Scientist: The target is the small ribosomal subunit protein uS8 from Pyrobaculum neutrophilum. Its sequence is: MVMLDLLSNALIQIKNAEAMGKRQVAIWPVNKLIYYTLRVLQRHGYVGEVEYIDDGRGGKYVVQLLGKINDIGPIKPRYPVKYREIVQWEQKFLPARQIGILVISTNQGVMSHVEAKEKKIGGVLLAYVY

The starting design is an 80-residue minibinder: MKELKKVVKKFFDKVFKKGFPKNPKEIKKRLKKFEKAVKKEAGDSKEGQELIRIIRKVIKNPSLELFPEKLLEINADFNQ

The predicted pose of the binder on its target:
Amino acid sequence: MVMLDLLSNALIQIKNAEAMGKRQVAIWPVNKLIYYTLRVLQRHGYVGEVEYIDDGRGGKYVVQLLGKINDIGPIKPRYPVKYREIVQWEQKFLPARQIGILVISTNQGVMSHVEAKEKKIGGVLLAYVY
Amino acid sequence: MKELKKVVKKFFDKVFKKGFPKNPKEIKKRLKKFEKAVKKEAGDSKEGQELIRIIRKVIKNPSLELFPEKLLEINADFNQ
């Protein structure tokens, strides 16, 4: 059985499109975890508008690209981290203090490591972007 | 789906508050306990059976994918 990782595929699609200088990228196949991740990216200014298109085949997201992403990728394996451990992972994946974000799946939703630190909650690391 | 969501959130609550083991033997022990809870609360549902299958796959090879997308999607609280 082949295990499908849609989030990793979506992040790679964004990375490739940004590297090519495209103004937008269509992401498919999709799931809700991808949508929640895109909302975090949008909230932090890494992507622009996200439009859902119902194509009768499960849908796709069209994401406006702002040229603001230097690198983006999945974090594998998916590490569960406590609140107090977030700084160690920040240092591992991000180029400098206060540069970039980690995307974290928490019991209060998918959010950035900055938001998770403010709420003093942990989660599962999904992605980095800077 | 309501009962499954509660079991999944309880599992992750323990993970985020107390940590998750790095030892494969302890990982398998935690996942077997989680599987048992899913069986008890949602074992008769299609969604519960699918999650049980996913958990068993991780138990068999914990280096493959510790937190599959389906598990995380359920925990993201997208159902009310």
């Amino acid at each position: 059985m082949v295990m499908l990782d849609l989030l990793s595929n979506a992040l790679i699609q964004i990375k490739n499109a940004e590297a090519m200088g495209k103004r937008q990228v269509a992401i498919w196949p999709v799931n809700k975890l991808i949508y929640y991740t895109l909302r975090v990216l949008q909230r932090h200014g890494y992507v622009g508008e996200v439009e859902y298109i119902d194509d009768g085949r499960g849908g796709k997201y069209v994401v406006q690209l702002l040229g603001k992403i230097n690198d983006i990728g999945p974090i594998k394996p998916r590490y569960p981290v406590k609140y107090r451990e977030i700084v160690q992972w920040e240092q591992k994946f991000l180029p400098a203090r206060q540069i970039g974000i980690l995307v974290i799946s928490t019991n209060q939703g998918v959010m950035s490591h900055v938001e998770a630190k403010e709420k003093k909650i942990g989660g599962v690391l999904l992605a980095y972007v800077y | 789906m309501k009962e499954l969501k509660k079991v999944v959130k309880k599992f992750f609550d323990k993970v985020f508050k107390k940590g998750f083991p790095k030892n494969p033997k302890e990982i398998k022990k935690r996942l077997k306990k989680f599987e048992k809870a899913v069986k008890k609360e949602a074992g008769d549902s299609k969604e519960g059976q699918e999650l049980i299958r996913i958990i068993r796959k991780v138990i068999k090879n914990p280096s493959l994918e510790l937190f599959p997308e389906k598990l995380l999607e359920i925990n993201a609280d997208f159902n009310q």

Where does it sit?

Colleague: On a nonpolar patch around the target's Leu33 and Val124, bordered by Asp5, Lys32, Arg78 and Asn107. The binder meets it with its first and fourth helices. All structures and outcomes here are computed rather than measured, so real binding may differ.

Scientist: What does Glu73Gln do in the fourth helix?

Colleague: It is predicted to diminish binding. Glutamate lies against the target's Asn31 and Lys32 and hydrogen-bonds to the Lys32 backbone. Glutamine still touches Lys32 but loses the rest, although the binder's Asp13 gains a hydrogen bond to the target's Asn107.

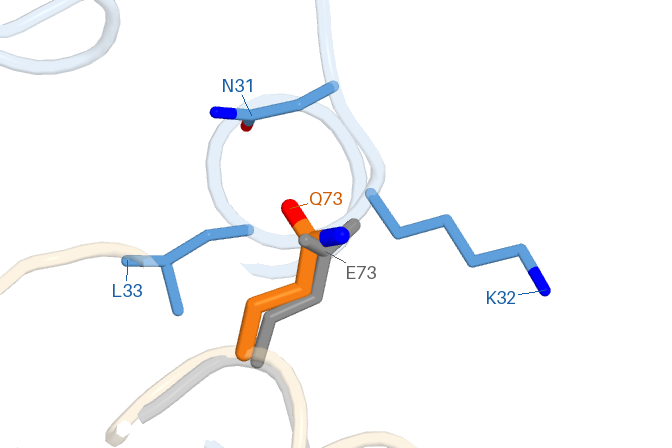
Glu73Gln near Asn31, Lys32 and Leu33, with the old side chain gray, the new one orange and target residues blue. These views use one predicted model apiece and draw its polar contacts as dashes; the discussion ignores those that don't recur across predictions.

Scientist: And Asn79Arg, near that helix's end?

Colleague: That design ranks lower than the start. Asparagine has no steady partner, whereas arginine reaches the target's Asn107 and Gln108 and hydrogen-bonds to the Asn107 backbone. These added contacts don't explain the decline.

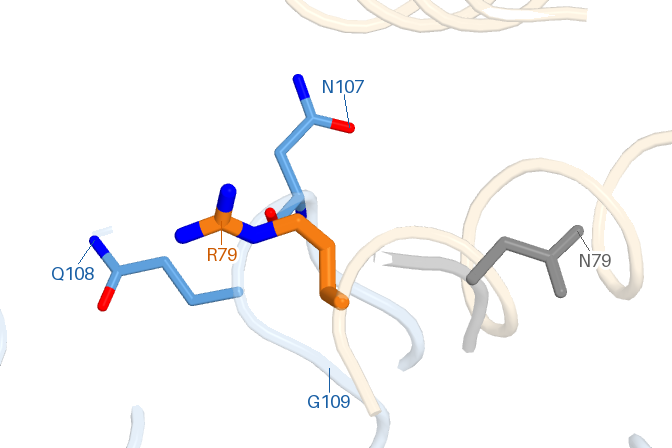
Asn79Arg beside the target's Asn107, Gln108 and Gly109, with the old binder overlaid on the new pose.

Scientist: What about Phe12Leu+Phe67Tyr+Glu73Gln, spanning both helices?

Colleague: It ranks higher and becomes the running best. Leu12, like the phenylalanine, only grazes the target. Tyr67 gives up contacts with the target's Arg78, Pro80 and Val124, and Gln73 also disengages. The binder shifts, its Phe20 meeting the target's Arg78 and Val124, and its Asp13 hydrogen-bonding to Asn107. The new placement may be the benefit, but no single mutation can take credit.

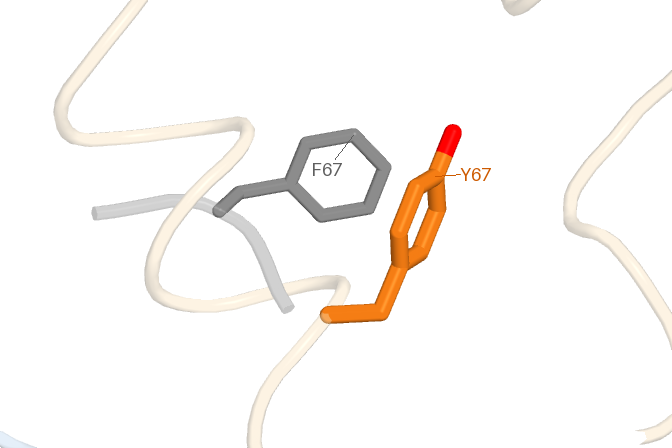
Phe67Tyr, with the old binder overlaid on the new pose and no target residue near enough to draw.

Scientist: With those carried forward, how does Leu72Ile fare?

Colleague: It is predicted to boost binding, and it stays. From the fourth helix, leucine contacts the target's Leu33, Arg78, Val124 and Leu126. Isoleucine keeps these and adds Ser105. It is equally nonpolar but branches nearer the backbone, which may fit this surface better.

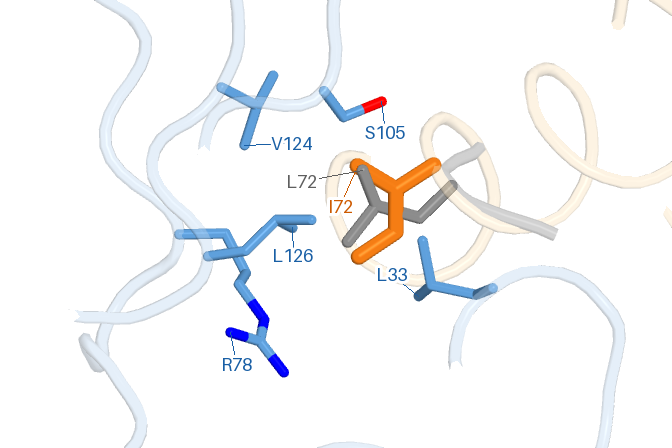
Leu72Ile among the target's Leu33, Arg78, Ser105, Val124 and Leu126.

Scientist: What happens with Glu69Leu, a helical turn away?

Colleague: The design ranks far lower. Glutamate forms salt bridges with the target's Lys76 and Arg78, despite the negative Asp5 nearby. Leucine loses them and rests against Asp5. A nonpolar side chain probably suits these charged surroundings poorly.

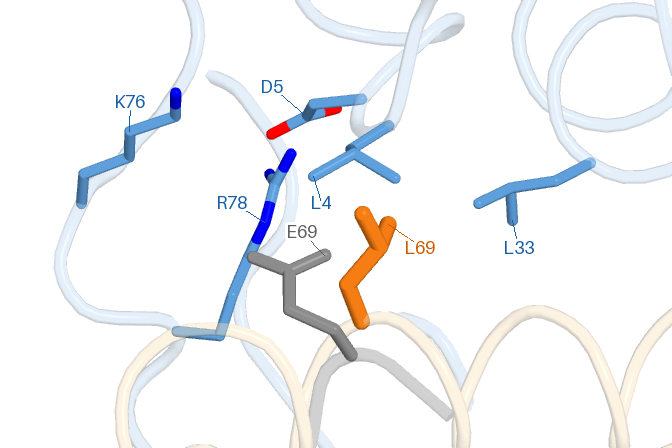
Glu69Leu near the target's Asp5, Lys76 and Arg78.

Scientist: And Asp13Gly, in the first helix?

Colleague: It is predicted to bind more weakly. Glycine has no side chain to keep the hydrogen bond to the target's Asn107, and new contacts there from the binder's Lys9 apparently don't compensate. Glycine's flexibility may also loosen the helix.

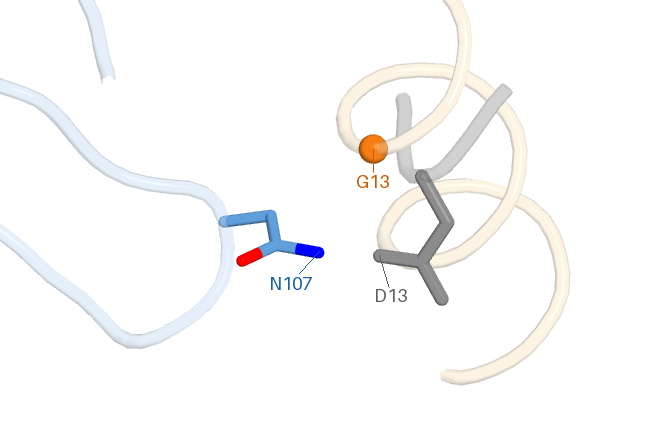
Asp13Gly beside the target's Asn107.

Scientist: How does Glu69Asp compare with the running best?

Colleague: It ranks lower. Aspartate keeps the salt bridge to the target's Arg78, but no longer nestles against it or pairs with Lys76. The charge is unchanged, so shorter reach is the likely cost in this design.

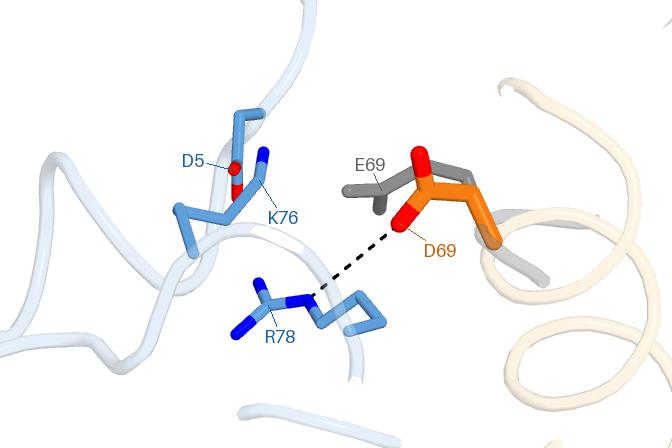
Glu69Asp with the target's Asp5, Lys76 and Arg78.

Scientist: What about Pro68Leu, next door?

Colleague: This design is predicted to bind more tightly and becomes the running best. Both residues lean on the target's Arg78, so the contacts offer no clear reason. Leucine may cover the nonpolar stem of arginine better, or suit the fourth helix better than proline.

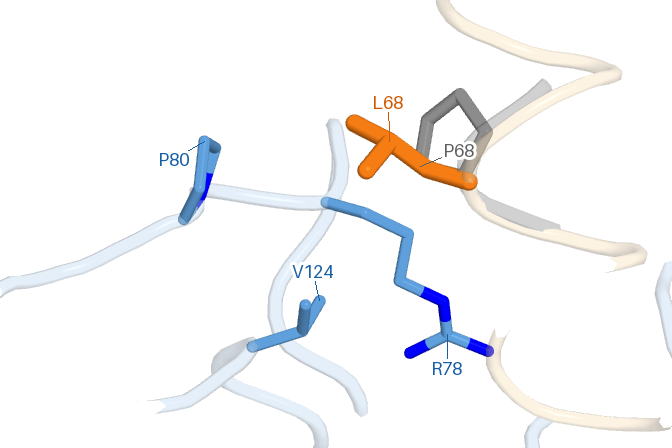
Pro68Leu near the target's Arg78, Pro80 and Val124.

Scientist: With Leu68 in place, what does Asp13Gly do?

Colleague: Again it is predicted to diminish binding. The hydrogen bond to the target's Asn107 disappears, and the binder's Phe16 loses the target's Val124. A decline in both backgrounds strengthens the inference that the aspartate is useful.

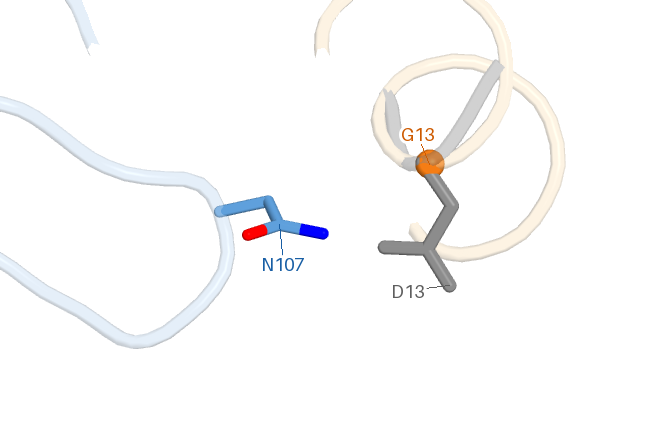
Asp13Gly and the target's Asn107.

Scientist: And the reversal Ile72Leu?

Colleague: It ranks lower, so isoleucine stays. Leucine retains the target's Arg78, Val124 and Leu126 but misses Leu33 and Ser105. Since these side chains are isomers, the comparison points to shape rather than size.

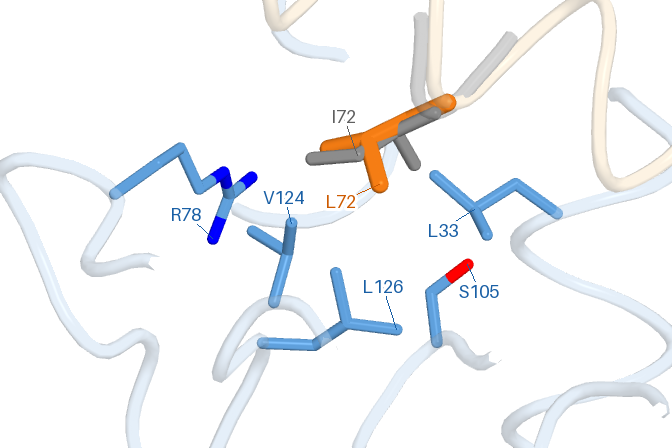
Ile72Leu among the target's Leu33, Arg78, Ser105, Val124 and Leu126.

Scientist: How does Glu69Asp fare in this background?

Colleague: It ranks about the same and isn't carried forward. In the running best, Glu69 now only brushes the target's Asp5, while aspartate makes a salt bridge with Arg78. With glutamate already so little engaged, shortening it may cost little. The same mutation can fare differently once a neighbor changes.

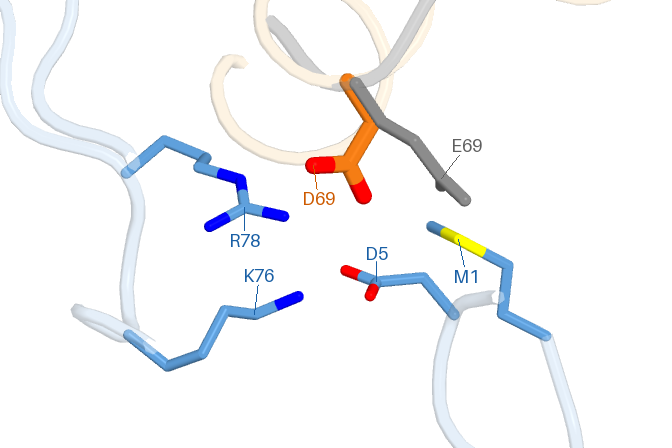
Glu69Asp near the target's Met1, Asp5, Lys76 and Arg78.

Scientist: What does Asn75Ser do, further along the fourth helix?

Colleague: The design is predicted to bind more weakly. Asparagine hydrogen-bonds to the target's Ser105 and the backbone of Thr106. Serine keeps only the backbone bond, probably being too short to span both. A new backbone hydrogen bond from the binder's Gln80 to the target's Tyr36 doesn't appear to make up for it.

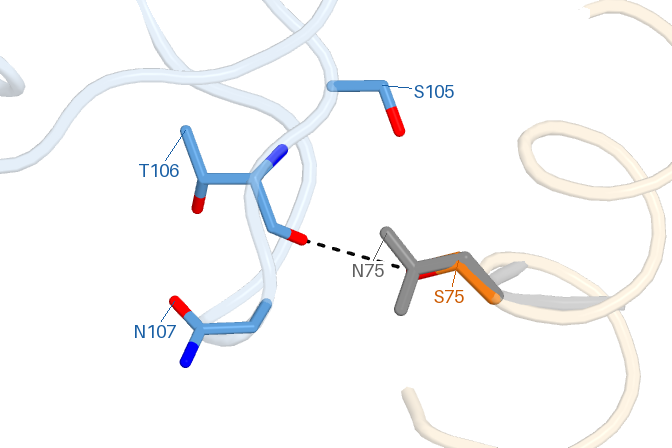
Asn75Ser beside the target's Ser105, Thr106 and Asn107.

Scientist: And Asp13Leu+Glu69Arg+Ile72Asp?

Colleague: That ranks far lower. The binder can't be placed reliably, so there are no new contacts to read. The mutations remove a partner for the target's Asn107, put positive charge near its Lys76 and Arg78, and offer an acid to its nonpolar patch. Any could hurt, but their effects can't be separated.

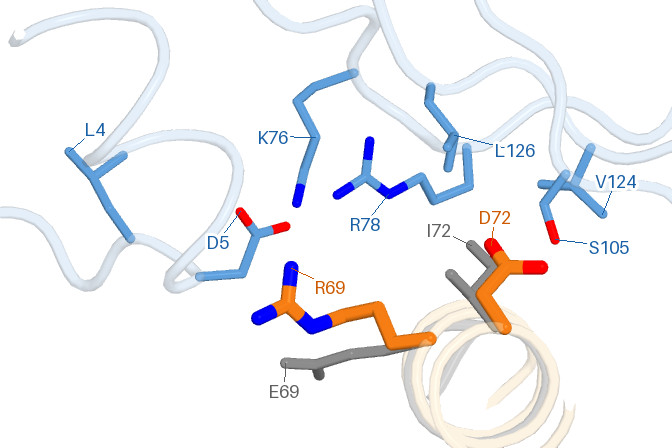
Ile72Asp and Glu69Arg overlaid on the earlier design's pose, near the target's Asp5, Lys76, Arg78, Val124 and Leu126.

Scientist: What about Asp13Lys+Phe16Tyr+Asp77Glu?

Colleague: Together they are predicted to diminish binding. Tyr16 keeps the ring's contacts with the target's Thr106, Asn107, Gly123 and Val124 and adds a hydrogen bond to the Ser105 backbone. Glu77 meets the target's Lys32 more fully than aspartate does. Lys13, however, loses the hydrogen bond to Asn107. That loss fits the glycine results, though this design doesn't isolate it.

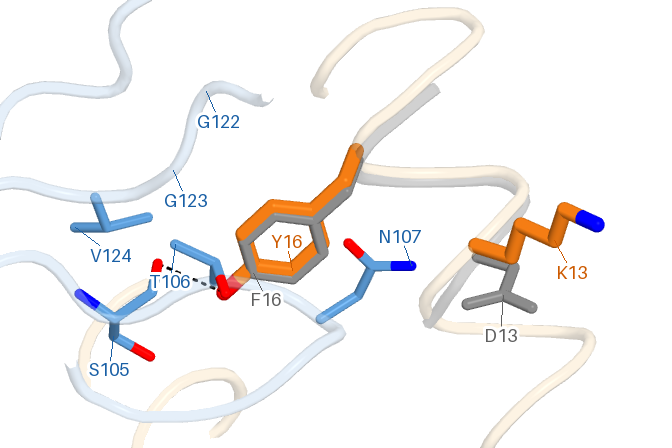
Phe16Tyr and Asp13Lys near the target's Ser105, Thr106, Asn107, Gly123 and Val124.

Scientist: How does Phe16Met do, in the first helix?

Colleague: It ranks far below the running best. Phenylalanine lies over the target's Thr106, Asn107, Gly123 and Val124, while with methionine the binder's position becomes uncertain. Glycine leaves the target's backbone accessible, and a flat, rigid ring plausibly covers that surface better than a flexible chain.

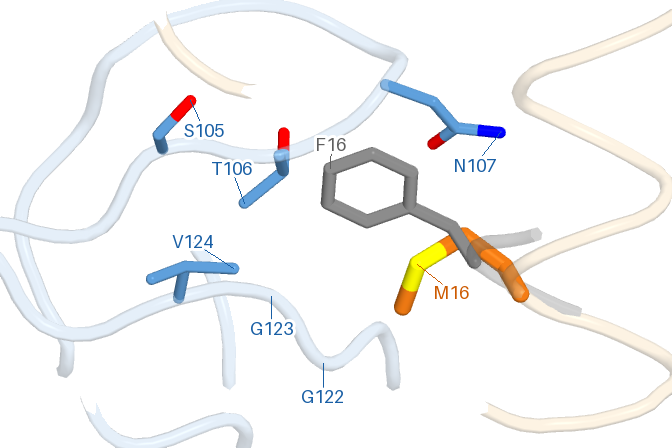
Phe16Met with the target's Thr106, Asn107, Gly123 and Val124.

Scientist: And Ala76Phe, in the fourth?

Colleague: It is predicted to bind far more weakly. Alanine's methyl group tucks against the target's Lys32, Leu33 and Tyr36, and with phenylalanine no dependable arrangement emerges. There is probably too little room for a ring.

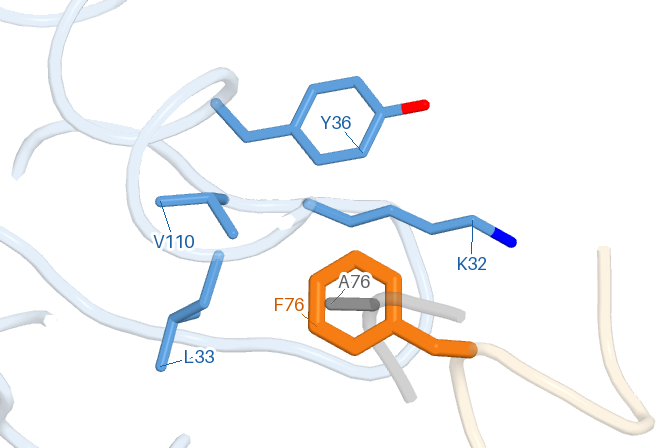
Ala76Phe near the target's Lys32, Leu33, Tyr36 and Val110.

Scientist: What does the adjacent Asp77Tyr do?

Colleague: It ranks lower. Aspartate only skims the target's Lys32, and tyrosine settles against it. Other contacts rearrange: the binder's Phe16 trades the target's Val124 for Ser105, its Leu68 gains Pro80, and its Ala76 loses Tyr36. Extra contact at the edge may disturb the fit at the center.

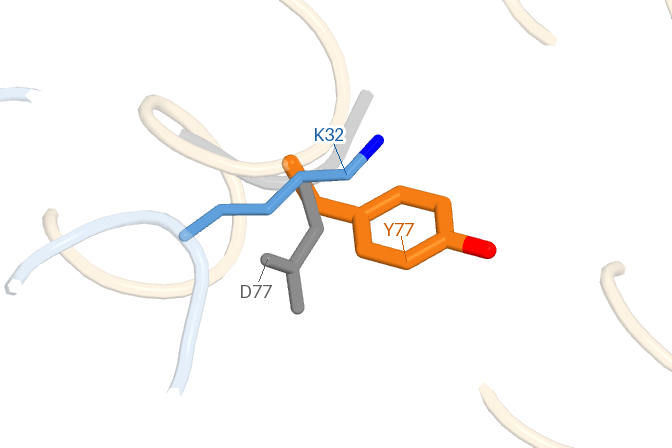
Asp77Tyr beside the target's Lys32.

Scientist: Which design is best overall?

Colleague: The one carrying Phe12Leu+Phe67Tyr+Pro68Leu+Leu72Ile+Glu73Gln. It ranks far higher than the start, and its interface is predicted with confidence. Its sequence is: MKELKKVVKKFLDKVFKKGFPKNPKEIKKRLKKFEKAVKKEAGDSKEGQELIRIIRKVIKNPSLELYLEKLIQINADFNQ

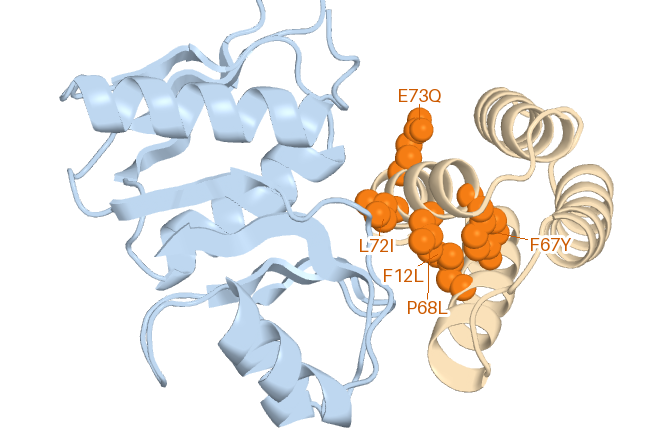
The final complex, with the target pale blue, the binder pale orange and side chains that differ from the start as orange spheres.

Scientist: So what does this target want from a binder?

Colleague: The predictions favor a closely fitted nonpolar center. That means an aromatic ring at binder position 16 over the target's Gly123 and Val124, isoleucine at 72 against Leu33, Val124 and Leu126, and a small alanine at 76 beside Tyr36. The binder's Leu68 and Phe20 extend this surface to the target's Arg78 and Pro80, respectively.

Around it, they favor hydrogen bonds to the target's Ser105 to Asn107 stretch, supplied by the binder's Asp13, Asn75 and Asn79. They also favor an acidic side chain at binder position 69, although it makes little contact in the best design. On the binder, they argue against glycine at 13, methionine at 16, leucine at 69, serine at 75, bulky rings at 76 or 77, arginine at 79 and, less certainly, charge at 72.